# Minibinder design against a BD-FAE-like domain-containing protein

The target was a BD-FAE-like domain-containing protein from Planctomycetaceae.

Target sequence: MKAFSIRFYIELCMALLDAKRAVRLVRHHTNEWGLDSYQIGIAGYSAGGNLAMNLAANFDSGDPQATDPVEGESSRPDFAIGLATWHWRQKTSPFTFRKDSPPVFLVHATNDGIKGGAPIEMPKEIEADLLKLSVPVKLALFDVGAHGVGNLIPQRVKRGFPPAKWPELFLSWYQSLN

Starting binder: SELARLLRGEEAFVDVFAIFRDPDRGFRVVRFDPSGPPGYPRLDEEDPVAQEIAEALRRALRRLRR

Backbone model:
């Protein structure tokens, strides 16, 4: 097993800055979008799923001293969704969830990772880590879709592809937590 | 940059959600593209996959309220 290079670690940190900024931007503009916007979440597909999980582990409360008012907003998502998510689970994982991590919903195909993609062990390790911390987590498994599961390309939705129902499954689960 | 290539690939994306308290307003889903300078992502509210996700969530919310 190879350790992370310094270059790879820098790239992971820079992508995390983008995820943080995206959540801050949405939070900052909540008044423009309506005073009734209440919860802000993040979802990511494949490598984007890894990024969403990293944000769920490494969010911050923002910098109230920043001259850019967006940077004063919290980067904490109220929920995180991993779609066919990638996870660099090694002896030296680049991130570790915490007790105040948000609820996590995971969508995965049991046939992912046979010829590449993200083996089922990746979301199962995320689920196990979150369960150990008593963070709400749900892993929705499908027996079709391979690495395409959770990606709502319009032709898949029109065909009634079963994993295309993940948004309904997420919402039902998430509301049961409240 | 291996991670940056993966995030910029056609097969990887990230979406940010806003859930309105009024369920009839539903959800806003914005896809971001991390290809810009670090810390300054572009937000795409018109992405067709992001719109499919938002519509599915709106439909599900209406069903759960009944």

All structures and outcomes described here were predicted by a model, and none was measured experimentally.

## 1. R63I

R63I, in the binder's helix, was expected to help. Arginine had formed a salt bridge with target E168, which isoleucine only grazed. Elsewhere, binder E52 gained contact with target P154 and binder L43 left target L25. These exchanges did not clearly explain the gain. The candidate became the parent for further changes.

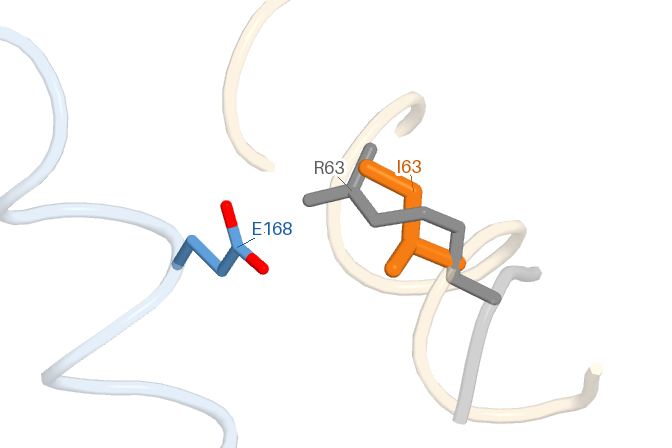
R63I beside target E168, with the old side chain in gray, the new one in orange and the target in blue. The close-ups each come from a single predicted structure, whose polar contacts are dashed; the text follows the consensus of the predictions, so the two can differ.

## 2. A60I

The helix change A60I was expected to hurt badly. Alanine had rested against target E168 and L171, whereas with isoleucine the binder could not be placed reliably. A branched side chain was probably too bulky for so close an approach.

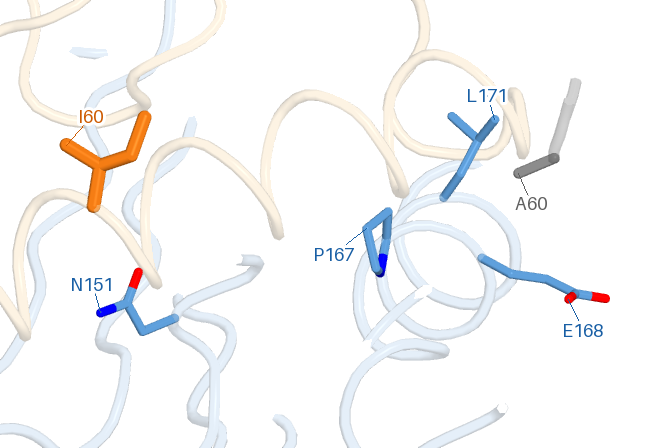
A60I laid onto the parent's pose, near target N151, P167, E168 and L171.

## 3. E10K

Reversing a binder loop charge with E10K was expected to hurt greatly. The glutamate had no consistent target partner, yet lysine left the binding mode uncertain. Electrostatics may have mattered, but the parent's contacts offered no explanation.

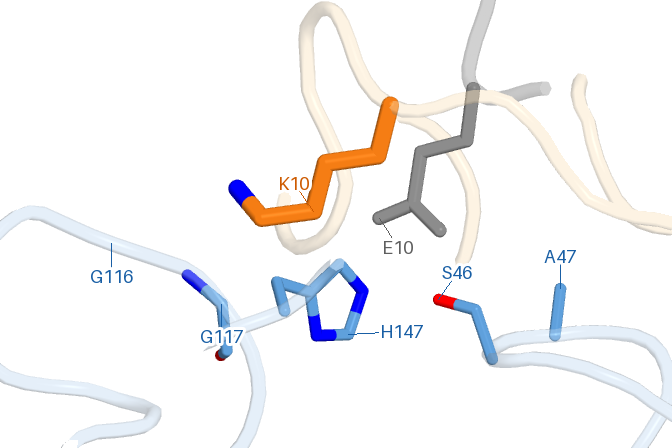
E10K with target S46, A47, G116, G117 and H147.

## 4. L64M

Near the end of the binder's helix, L64M was expected to hurt. Methionine kept leucine's contacts with target L171 and S172 and also reached Q175. The extra reach may not have repaid the cost of ordering a more flexible side chain, and leucine stayed.

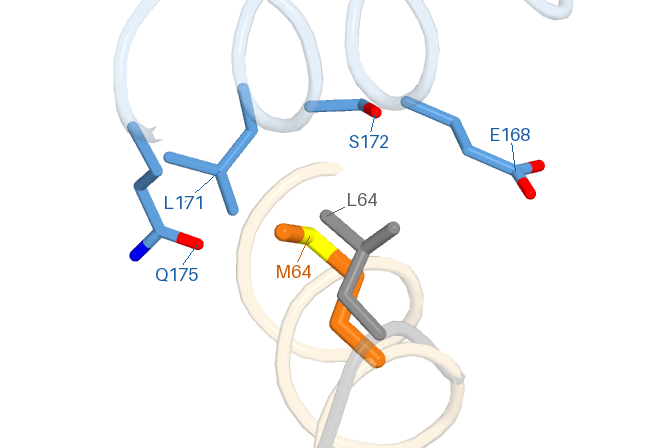
L64M beside target E168, L171, S172 and Q175.

## 5. V16A

V16A, in the binder's first strand, was expected to help substantially. Valine had leaned on target V26, while alanine lightly touched target A43, G44 and L51 in a shifted pose. Binder L57 also gained contact with target F170. A smaller side chain plausibly let the strand settle better against the target's sheet. The new parent carried R63I and V16A.

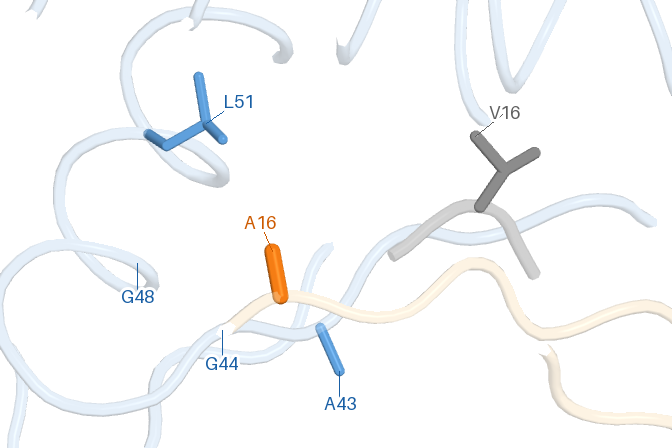
V16A near target A43, G44, G48 and L51, with the old binder laid onto the new pose.

## 6. A18D, L43I and E52K

Together, A18D, L43I and E52K were expected to hurt severely. In the parent, strand residue A18 had skimmed target G41, strand residue L43 had met target A22, and helix residue E52 had lain against target P154 and V157. The candidate had no dependable placement. Burying an aspartate beside the target's sheet could have been costly, but no change was tested alone.

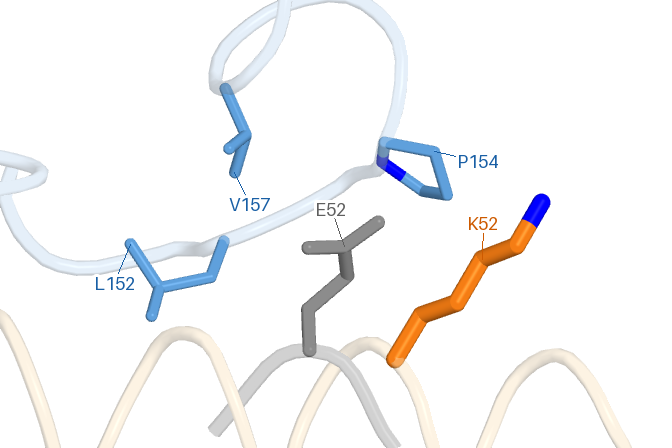
E52K laid onto the parent's pose, near target L152, P154 and V157.

## 7. V14N

The loop change V14N was expected to make little difference. Valine's hydrophobic contact with target L51 disappeared, and asparagine found no lasting partner. Binder F13 took up L51 and binder L43 regained target L25, while binder E52 lost target V157. The gains and losses may have cancelled, and the parent was kept.

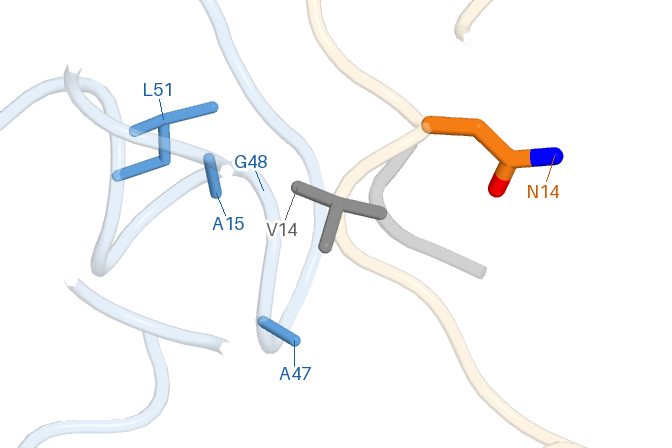
V14N with target A15, A47, G48 and L51.

## 8. A4R

Near the binder's N-terminus, A4R was expected neither to help nor to hurt. Alanine had made no regular contact, whereas arginine lay against target E11 and formed a salt bridge. Water competes for exposed charges, which may explain why the pair added so little. The change was not carried forward.

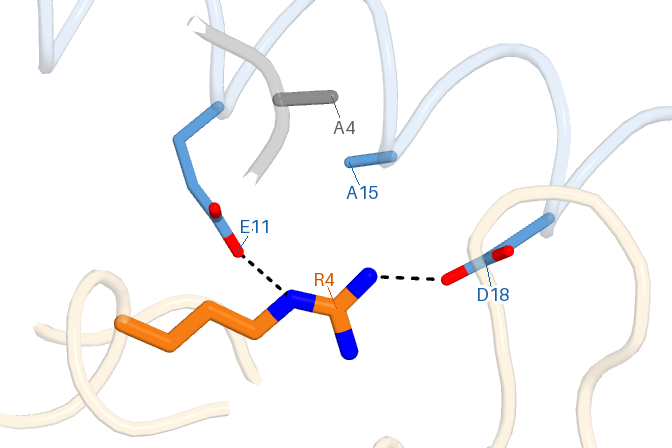
A4R near target E11, A15 and D18, with the old binder laid onto the new pose.

## 9. F27L, E52R and L57H

Combining F27L, E52R and L57H was expected to hurt greatly. F27, in the binder's second strand, had contacted target L171. In its helix, E52 had met target P154 and V157, and L57 had covered target P167 and F170. No reliable complex emerged. Polar histidine may have suited that hydrophobic patch poorly, although either other change could have contributed.

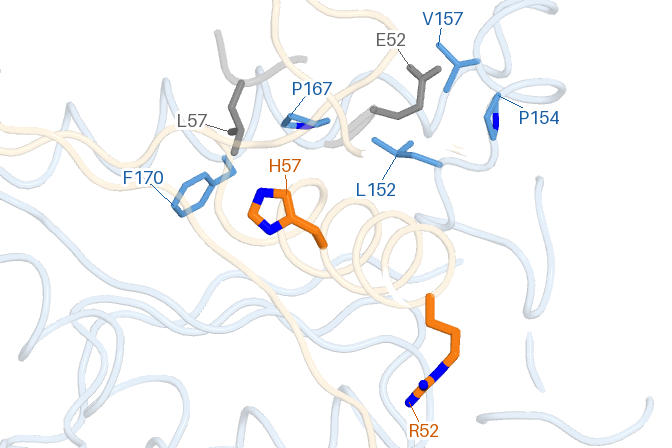
E52R and L57H laid onto the parent's pose, near target L152, P154, V157, P167 and F170.

## 10. Y40W, A60M and L61I

The candidate with Y40W, A60M and L61I was expected to hurt binding considerably. Binder loop residue Y40 had lain along target R21, while helix residues A60 and L61 shared target L171, with A60 also meeting target E168. The binder's position became uncertain. Crowding at position 60 would agree with A60I, but was not isolated here.

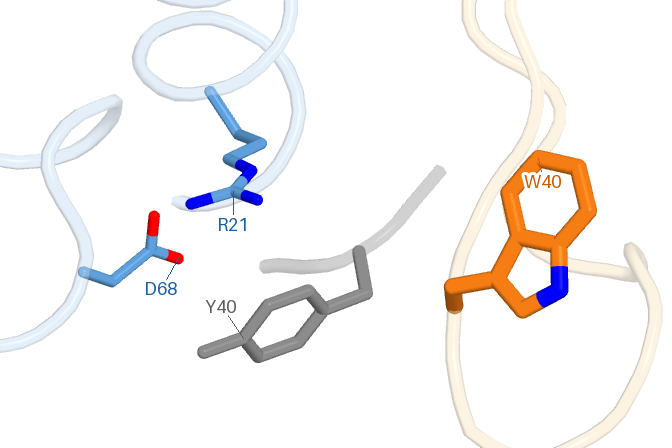
Y40W laid onto the parent's pose, near target R21 and D68.

## 11. P38F, A56M and L64M

As a set, P38F, A56M and L64M were expected to hurt badly. In the binder's loop, F38 kept proline's contact with target M14. In its helix, M56 added target L152, V157 and A164 to the existing P167 contact, and M64 again reached target Q175. Binder L43 gained target L25, but binder V49 and E52 lost target L152 and P154, respectively. The longer side chains may have unseated the helix, though only L64M had been unfavorable in a test of its own.

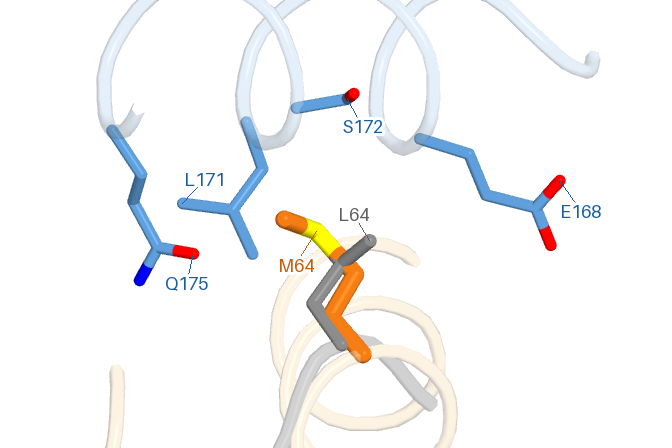
L64M with target E168, L171, S172 and Q175.

## 12. F27G, P38K and A56I

F27G, P38K and A56I were jointly expected to hurt severely. The binder adopted a different pose, in which G27 lacked phenylalanine's contact with target L171. Binder position 38 moved from target M14 to the fringe of L152, and position 56 from target P167 to D18. Removing an aromatic ring while enlarging a close-fitting residue may have undone the original arrangement.

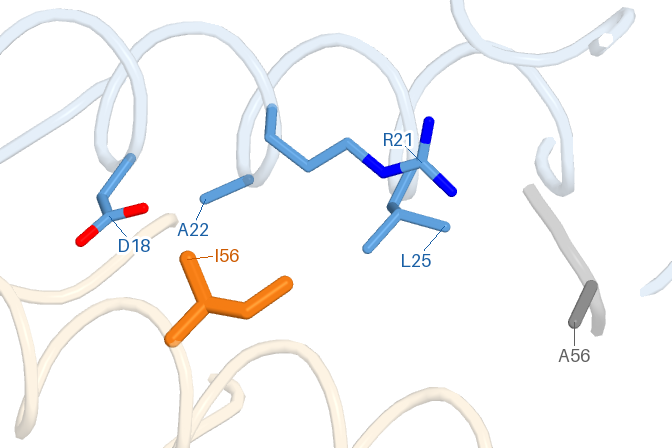
A56I near target D18, R21, A22 and L25, with the old binder laid onto the new pose.

## 13. A56V

On its own, A56V was expected to hurt greatly. Valine still met target P167, but binder L57 lost target F170 and binder A60 lost target L171. Even modest added bulk apparently propped the helix away from the target, consistent with the candidates carrying methionine or isoleucine here.

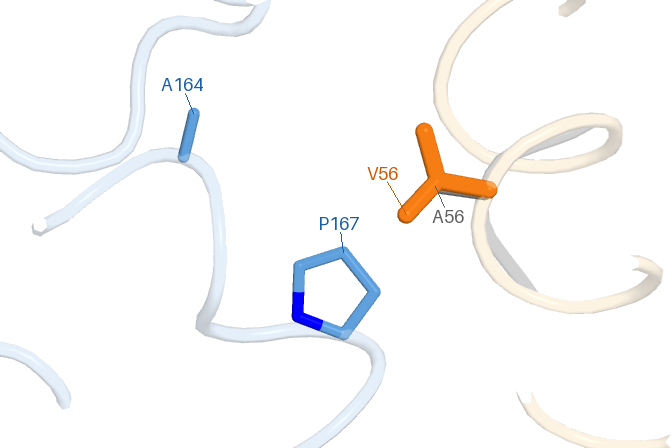
A56V beside target A164 and P167.

## 14. F20N

In the binder's first strand, F20N was expected to hurt substantially. Phenylalanine had nestled against target V26 and I40. Asparagine instead met target L35 and D36 and hydrogen-bonded to the backbone of D36 and S37.

As the pose shifted, binder D15 and F17 lost their backbone hydrogen bonds with target Y45 and A43, and binder F13 paired with Y45, as it had in the starting design. This suggested that the aromatic ring helped hold the strand in register.

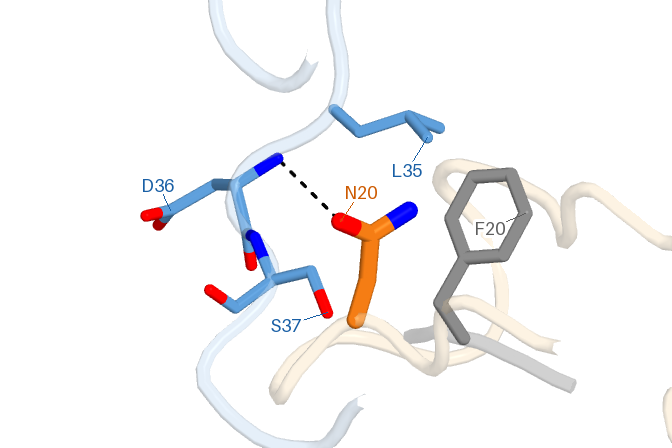
F20N near target L35, D36 and S37, with the old binder laid onto the new pose.

## 15. D15A, V30F and F32I

The strand changes D15A, V30F and F32I were together expected to help. Binder A15 kept the backbone hydrogen bond with target Y45, without aspartate's additional packing. Binder F30 reached target V26, where valine had lacked a steady partner. Binder I32 retained target A22 and I42, exchanging A19 and L51 for D18.

In the shifted pose, binder V14 gained target A47, binder I19 gained target G41, and binder F20 traded target I40 for T30. Binder V49 and E52 lost target L152 and P154. Redistributing hydrophobic bulk may have improved the sheet's fit, though no single change could be credited. All three entered the parent.

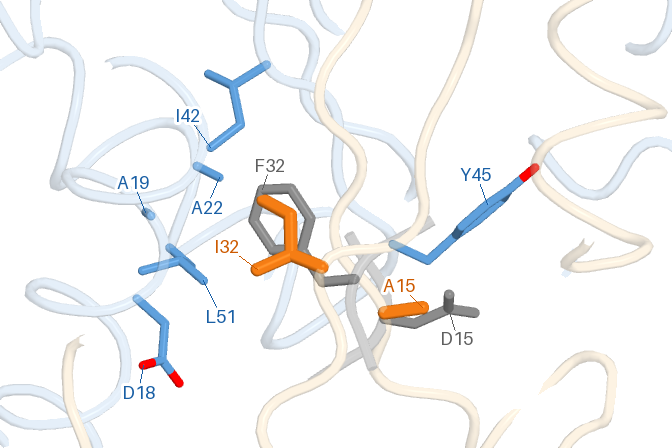
F32I and D15A with target D18, A19, A22, I42, Y45 and L51.

## 16. A18G, P34R and R59M

Introducing A18G, P34R and R59M was expected to hurt. Binder loop residue R34 met target A15 and formed a salt bridge with target D18, which proline had only brushed. Strand residue G18 lost alanine's faint contacts with target A22, V26 and G41, and helix residue M59 lost arginine's with target V157.

The pose shifted, bringing binder L6, E52 and I53 against target A47, P154 and W166, respectively. However, binder A15 lost its backbone bond with target Y45, and binder I19 and F20 lost packing against target G41 and T30. A loosened first strand may have outweighed the new contacts.

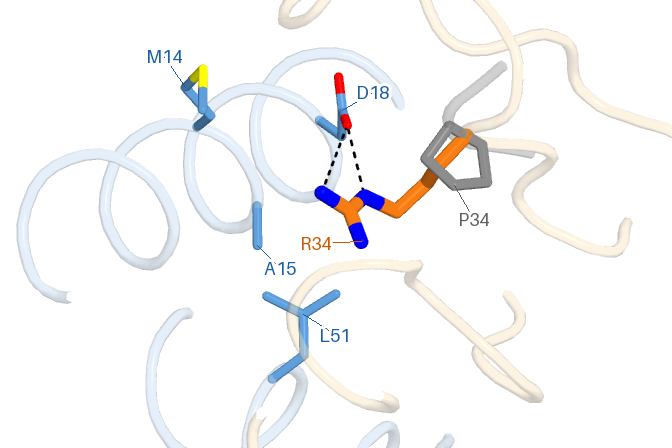
P34R beside target M14, A15, D18 and L51.

## The best design and what the predictions favored

The best design carried D15A, V16A, V30F, F32I and R63I. Together they were expected to help greatly relative to the start, and the interface was confidently predicted.

Final binder: SELARLLRGEEAFVAAFAIFRDPDRGFRVFRIDPSGPPGYPRLDEEDPVAQEIAEALRRALRILRR

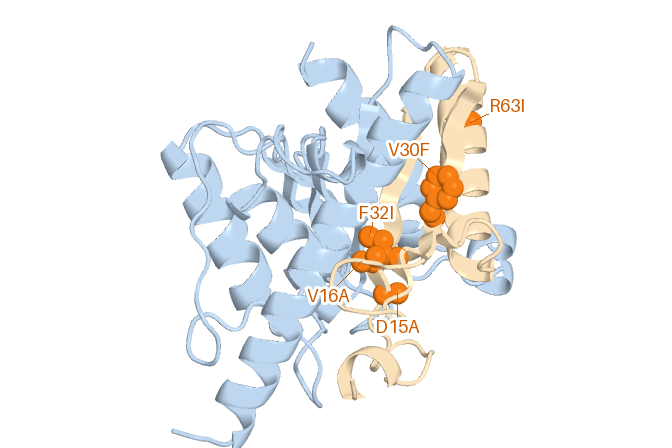
The final complex, with the target in pale blue, the binder in pale orange and side chains that differ from the start as orange spheres.

The predictions favored a binder that extended the target's sheet, with binder A15, F17, I19 and R21 paired through their backbones to target Y45, A43, G41 and Q39. That strand did best with a small residue at 16 and an aromatic one at 20, which finally sat among target V26, T30, W33, L35 and Y38. Hydrophobic binder F30 and I32, favored as a set with A15, covered target V26, A22 and I42. Glutamate was preferred to lysine at binder position 10, and in the final complex it formed a salt bridge with target R156.

Against target P167, E168 and L171, the favored binder helix had alanine at 56 and 60, leucine at 57, 61 and 64, and isoleucine at 63, with binder F27 alongside. Positions 27, 57 and 61 were only varied in combinations, so their preferences remained less certain. The predictions argued against enlarging binder positions 56 or 60, placing a polar residue at 20, or counting on new salt bridges, especially at the expense of strand pairing.